# Shaping an antibody interface on an HPr phosphocarrier protein

The target is an HPr family phosphocarrier protein from a Planctomycetales bacterium. The site is a largely helical surface bordered by loops, and the binder is an antibody Fv, with one heavy-chain and one light-chain variable domain.

Target sequence: MASKSGSRIVTVTNPEGLHLRPANALASLAKDFSSAVQVSHRGETVDGKSIMSLATLGAGQGVRLTIFATGEDAEEALDAIEALFADGFGENHDQTQETNQTQVGNDP

Starting design: VH: EVQLVESGPALVKPTQTLTLTCSFSGFSLSTEPLLVSWIRQPPGKALEWLALIFDSGDVKYITYSSSLKTRLTISKDTSKSQVVLTMTNMDPVDTATYYCARVTIDDDGTSMPFELWGRGTLVTVSS VL: QPVLTQPPSASGTPGQRVTISCSGSSSNTRILGVSWYQQVPGTAPKLLIYGNDKRPSGVPDRFSGSKSATSASLAISGLQSEDEADYYCAAPIPTSPDFVVFGGGTKLTVL

Computed backbone of the complex, before any changes:
Amino acid sequence: MASKSGSRIVTVTNPEGLHLRPANALASLAKDFSSAVQVSHRGETVDGKSIMSLATLGAGQGVRLTIFATGEDAEEALDAIEALFADGFGENHDQTQETNQTQVGNDP
Amino acid sequence: EVQLVESGPALVKPTQTLTLTCSFSGFSLSTEPLLVSWIRQPPGKALEWLALIFDSGDVKYITYSSSLKTRLTISKDTSKSQVVLTMTNMDPVDTATYYCARVTIDDDGTSMPFELWGRGTLVTVSS
Amino acid sequence: QPVLTQPPSASGTPGQRVTISCSGSSSNTRILGVSWYQQVPGTAPKLLIYGNDKRPSGVPDRFSGSKSATSASLAISGLQSEDEADYYCAAPIPTSPDFVVFGGGTKLTVL
Repeated sequence: MASKSGSRIVTVTNPEGLHLRPANALASLAKDFSSAVQVSHRGETVDGKSIMSLATLGAGQGVRLTIFATGEDAEEALDAIEALFADGFGENHDQTQETNQTQVGNDP
Repeated sequence: EVQLVESGPALVKPTQTLTLTCSFSGFSLSTEPLLVSWIRQPPGKALEWLALIFDSGDVKYITYSSSLKTRLTISKDTSKSQVVLTMTNMDPVDTATYYCARVTIDDDGTSMPFELWGRGTLVTVSS
Repeated sequence: QPVLTQPPSASGTPGQRVTISCSGSSSNTRILGVSWYQQVPGTAPKLLIYGNDKRPSGVPDRFSGSKSATSASLAISGLQSEDEADYYCAAPIPTSPDFVVFGGGTKLTVL
């Protein structure tokens, strides 16, 4: 095992929470890295590369999660995962804009 | 062995609401996680994802295509082992083969969207 | 305007290797968890590859997938006449609220 490990605290900011789409995006992003990735919620730790484990956490908007990564690319994995949460899985940008229906997919 | 069968009208008039049903066999909606999606394909064109329903018993999530979400509703009917899609205000451009499909999960926790497909049902929207 | 771009057509001769690409519409479009489908005209799509490079049971190992951060590739080695079909990629896109986005499809002709 590589000696590198780390953690980040992230907040679920998107209105519908860590539902199946964000869970799939998170698990799929984590699988791009060789490091082991774990997600901790309310004292329970699950595999961050498992869509079912993530989707069934029930983590709603405002919930804080701890992301652990261990491996050669742990820092890169944590940076990428942190950015995904900060972006609200692409759901915040659309929902924080005024109700102009013609600006679908417009990033800040 | 899980099987999915789509059913619904072959012909719908413009402005009407389409109701499609996906029936399951070999899978219990009361005891197993539900991971079902609708996808359509206009004749000669690409596949287009429409909706997904996830229900694990403890948590339930529904997601719609961002371009069509105001017209779509997906639900499950546990008593009939069915998933139902409705699409309002049908237009000739909505003419397509409509598929239901199941997301499955491999032993490593990797999603398989979409491993199981129904054979599809053609819906024509015409006066 | 599909978020995932595929060449509209590809061709090869029996026994050869063919690749089909799938890329985000811009160089910054990250794609996640790519799946690939084969569709013989008149039939439902069939899953060939999921999770970038995994094969479901029953899919021969001459079908293989690979991915970089922003693009993916399906390779078909030992091309056979029955491989003539339409091929679609699909993936979650981090900036799209949709569960997956499909590519526009590639018609593969076996010469």

Residues are numbered sequentially along each chain, and those without a heavy-chain or light-chain label belong to the target. All structures and binding effects here come from computation, not measurement. Each step is made on the best design so far, the current lead, and compared with it.

## CDR-L3 and CDR-H2

What happens with light-chain P92L, where a CDR-L3 proline only grazes N24?

Predicted binding is stronger, and the replacement is kept. The leucine packs against N24 and A25, and elsewhere heavy-chain Y61 gains a hydrogen bond to H19. The longer nonpolar side chain probably fills space beside the target's helix that proline cannot reach.

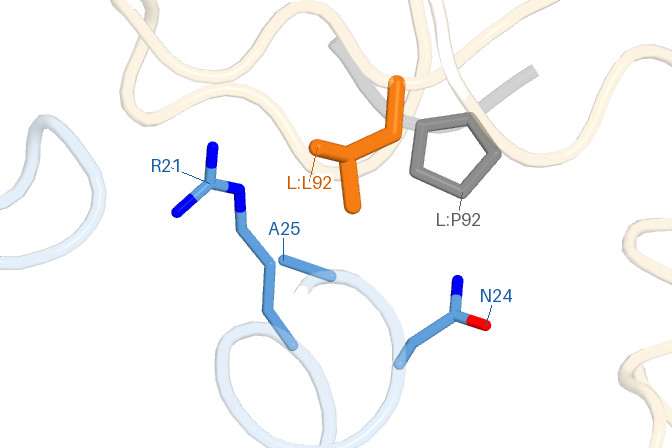
Light-chain P92L beside R21, N24 and A25, with the old side chain gray, the new one orange and target residues blue. Throughout, dashed lines are the polar contacts of just the one model drawn; the text goes by what most predictions agree on, which may be fewer bonds.

How does heavy-chain D58T fare, at a CDR-H2 position with no lasting target contact?

Predicted affinity rises, so the threonine joins the current lead. It makes no lasting contact either. Removing a negative charge or adjusting the loop might help, but the contacts do not explain the gain.

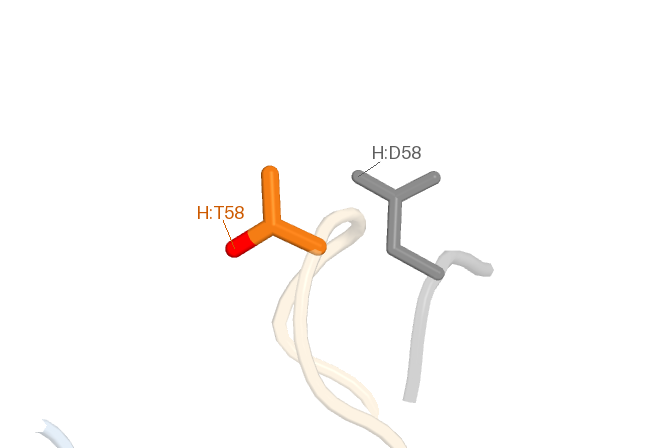
Heavy-chain D58T, with no target residue near enough to draw.

## CDR-L1 and CDR-L3

Light-chain L32 rests on A25, S28 and L29, while light-chain P97 has a backbone hydrogen bond with R21. What do L32Y and P97D do together?

The pair is predicted to destabilize the complex greatly and is dropped. The binder shifts, with the tyrosine touching only L29 and the aspartate lying against N100. Contacts with I51, G90 and R21 disappear elsewhere. The ring may be too bulky for the helix face, or the loop may need proline's rigidity; the two effects cannot be separated.

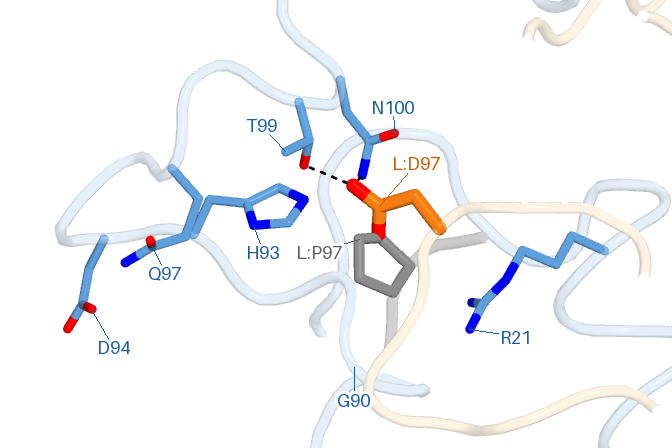
Light-chain P97D, with target residues including R21, G90 and N100.

What about light-chain I31L with P94L? The isoleucine brushes D32, and the proline shares a backbone hydrogen bond with G90.

This design outperforms the current lead in silico, and both replacements carry forward. Light-chain L31 has no steady contact, while light-chain L94 trades the hydrogen bond for packing on L84 and F89. Covering that hydrophobic patch is a plausible source of the gain, though neither replacement is tested alone.

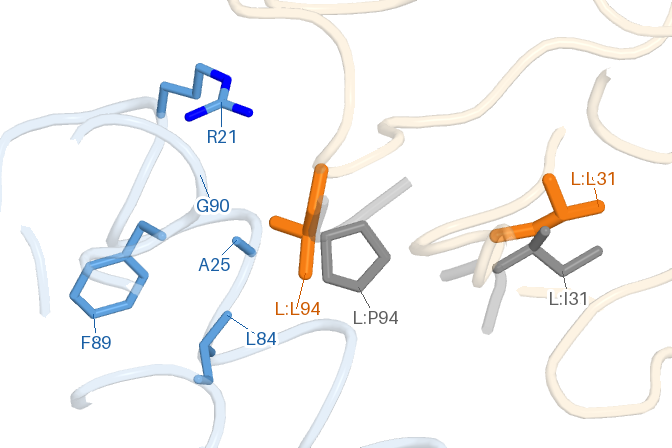
Light-chain P94L and I31L, with R21, A25, L84, F89 and G90.

## CDR-H2 and CDR-H3

Heavy-chain F54 lies against L20 and M52, and heavy-chain D108 skims K31 and K49. What follows from combining F54Y and D108G?

Predicted binding is about the same, and the current lead stays. In a shifted pose, the tyrosine keeps M52 but loses L20, while the glycine only brushes K31, K49 and S50. Light-chain K54 is no longer close to the like-charged K31, so gains and losses may cancel.

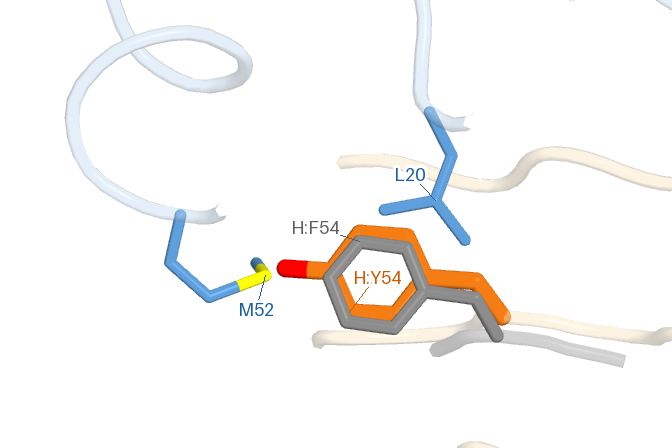
Heavy-chain F54Y beside L20 and M52.

Neither heavy-chain V59 nor heavy-chain P113 steadily touches the target in the current lead. What is the effect of V59I with P113F?

The result is expected to be a stronger binder and becomes the current lead. The isoleucine reaches A55 and T56, while the phenylalanine makes no steady contact. Nearby, heavy-chain M112 now packs on L20 and N24 and heavy-chain T110 on K49, although heavy-chain S111 loses its hydrogen bond to N24. Isoleucine's extra carbon and a resettled CDR-H3 could both contribute.

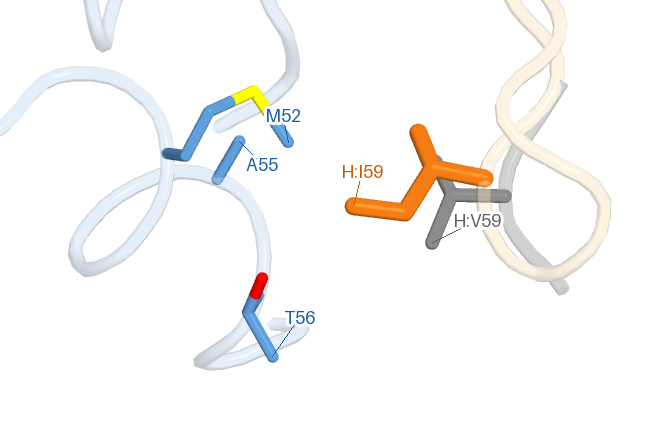
Heavy-chain V59I with M52, A55 and T56.

## Around H19, L20 and R21

Heavy-chain Y61 hydrogen-bonds to H19 and packs on H19 and L20. How does Y61E compare?

Predicted affinity hardly moves, and tyrosine stays. Glutamate preserves those contacts and adds a hydrogen bond to the L20 backbone, while heavy-chain I59 loses touch with T56. The ring appears dispensable when another polar group can engage H19.

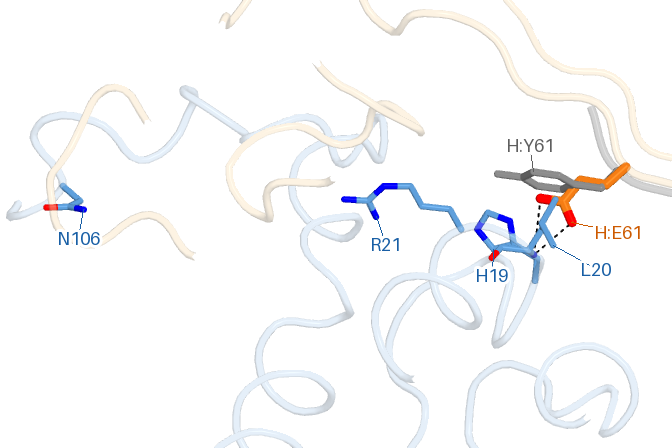
Heavy-chain Y61E with H19, L20, R21 and N106.

What does light-chain F99E do, where the phenylalanine packs against L20 and R21?

Predicted binding is far weaker, and the replacement is discarded. The complex can no longer be modelled with confidence, so new contacts cannot be described. Although glutamate might seem a natural partner for R21, it probably removes important nonpolar packing and puts a charge against L20.

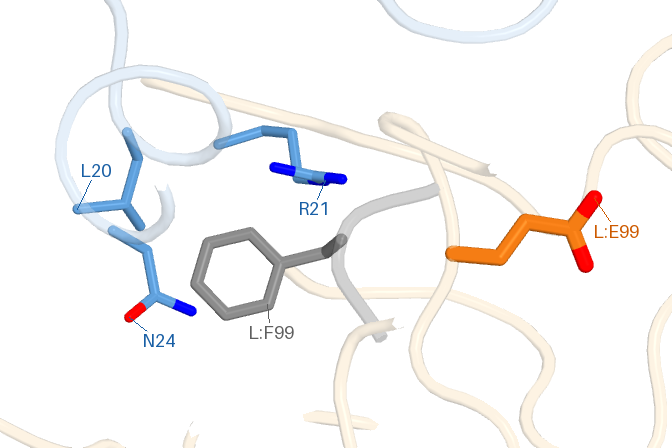
Light-chain F99E with L20, R21 and N24.

And heavy-chain Y61D, a shorter acid in place of the tyrosine that meets H19 and L20?

It performs about as well as the current lead in silico and is not adopted. Like glutamate, aspartate bonds to H19 and the L20 backbone and packs on both residues. Hydrogen bonding seems to matter more here than side-chain size.

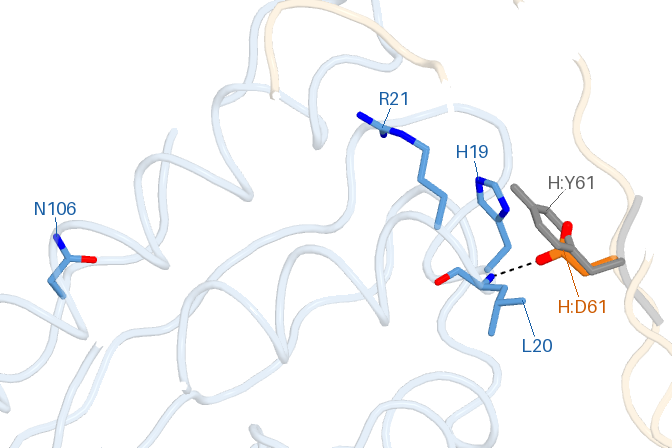
Heavy-chain Y61D with H19, L20, R21 and N106.

Heavy-chain F54 spans L20 and M52. What changes with F54I?

Predicted affinity falls, so phenylalanine remains. Isoleucine keeps L20 but loses M52. Since the earlier tyrosine variant retains M52 and holds level, albeit with a second replacement, an aromatic ring reaching the methionine seems to be the useful feature.

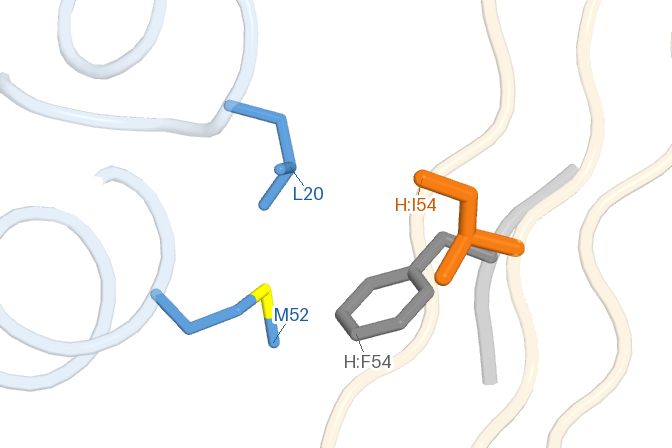
Heavy-chain F54I beside L20 and M52.

## Along the helix from L20 to D32

Light-chain R30 packs on L29 and forms a salt bridge with D32, which light-chain L31 just grazes. How do R30F and L31H fare together?

This design is expected to be a much weaker binder and is set aside. The phenylalanine finds no steady partner, and the histidine only skims N24 and S28. As the pose shifts, the heavy chain gains some packing on M52, A55 and T56 but loses CDR-H3 contacts with I51 and K31. Losing the salt bridge is a likely factor, though the histidine may share responsibility.

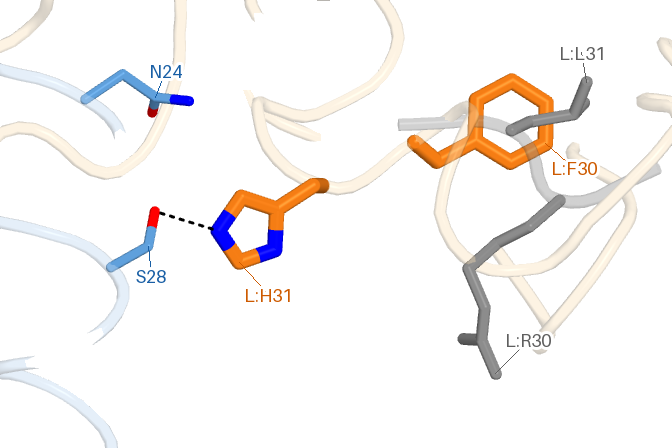
Light-chain R30F and L31H with N24 and S28, the old binder overlaid on the new pose.

What comes of heavy-chain L52F with M112W, where the leucine brushes L20 and the methionine packs on L20, N24 and I51?

The pair underperforms in silico and is not kept. The phenylalanine still only brushes L20. The tryptophan keeps N24 and I51 and hydrogen-bonds to N24, but loses L20. Flexible methionine may fit this space better, although either larger ring could be responsible.

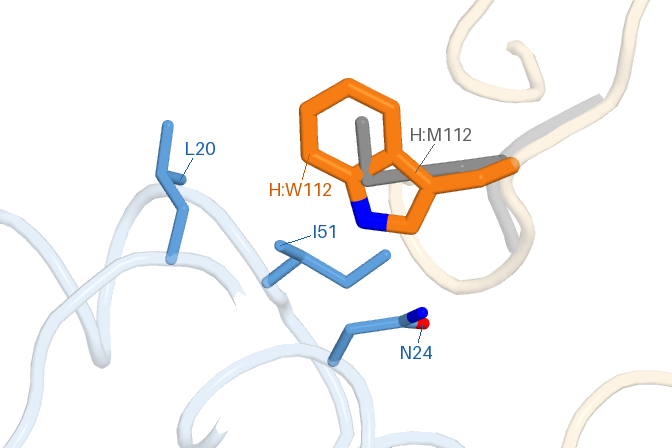
Heavy-chain M112W with L20, N24 and I51.

Light-chain S96 has a backbone hydrogen bond with R21. What does S96T bring?

Predicted binding is essentially unchanged, and serine stays. Threonine keeps the same bond, which presumably has little dependence on an added methyl group.

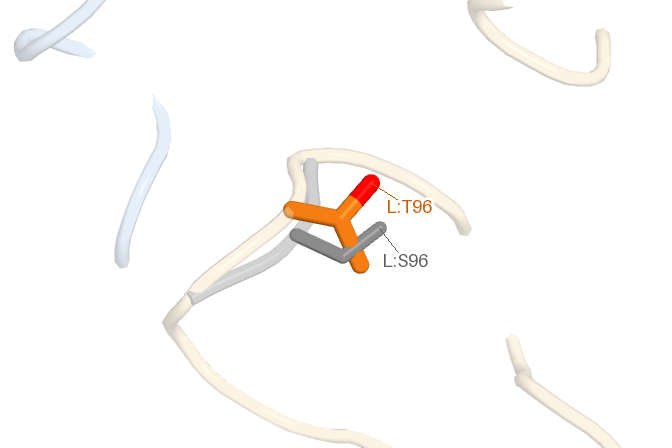
Light-chain S96T, with no target residue close enough to show.

Light-chain L92 now sits against R21, N24 and A25. What happens with L92F?

Predicted affinity falls sharply, and leucine is retained. The binder adopts a different pose, with the phenylalanine making no steady target contact. Together with the earlier proline result, this suggests a space that leucine fills but a rigid ring overcrowds.

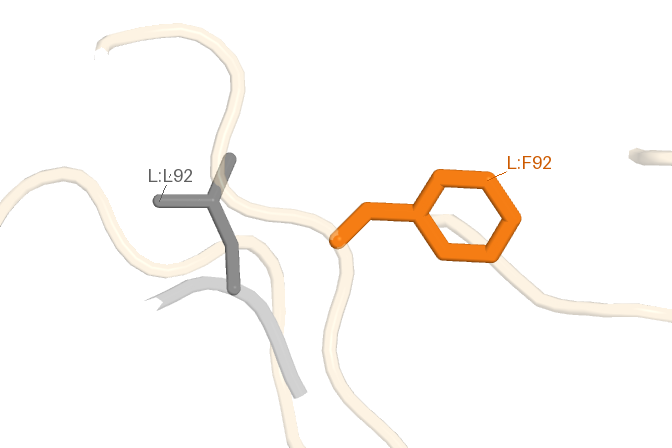
Light-chain L92F, with the old binder overlaid on the new pose and no target residue near enough to draw.

## The whole interface

The best design combines heavy-chain D58T, V59I and P113F with light-chain I31L, P92L and P94L. Its interface is modelled confidently, and its predicted binding is far stronger than that of the starting design.

Final design: VH: EVQLVESGPALVKPTQTLTLTCSFSGFSLSTEPLLVSWIRQPPGKALEWLALIFDSGTIKYITYSSSLKTRLTISKDTSKSQVVLTMTNMDPVDTATYYCARVTIDDDGTSMFFELWGRGTLVTVSS VL: QPVLTQPPSASGTPGQRVTISCSGSSSNTRLLGVSWYQQVPGTAPKLLIYGNDKRPSGVPDRFSGSKSATSASLAISGLQSEDEADYYCAALILTSPDFVVFGGGTKLTVL

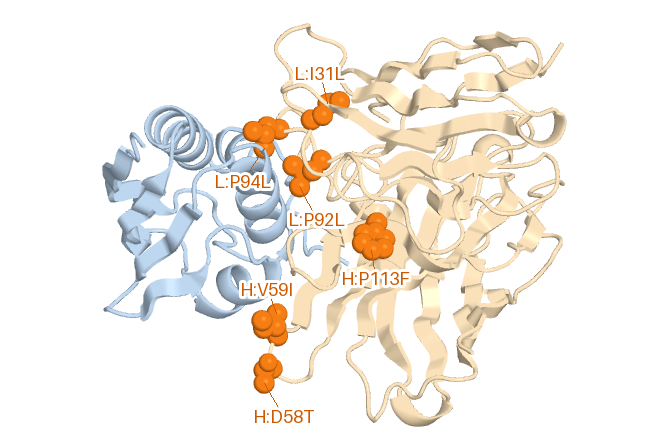
The final complex, with the target pale blue, the binder pale orange and side chains that differ from the start as orange spheres.

What does this target want from a binder?

The predictions favor well-fitted nonpolar packing: aromatic rings at light-chain position 99 against L20 and R21 and at heavy-chain position 54 against M52, and leucine at light-chain position 92 against N24 and A25. With less certainty, because the replacements come in pairs, they favor light-chain L32 on the helix face, light-chain L94 on L84 and F89, heavy-chain I59 on A55 and T56, and heavy-chain M112 among L20, N24 and I51.

Polar contacts complete the modelled interface: light-chain R30 and K67 pair with D32, the CDR-L3 backbone bonds to R21, and tyrosine or either acid at heavy-chain position 61 engages H19. The predictions argue against an acid at light-chain position 99, a bulky ring at light-chain position 92 and loss of the ring at heavy-chain position 54, and they suggest caution in replacing light-chain R30, L32 or P97.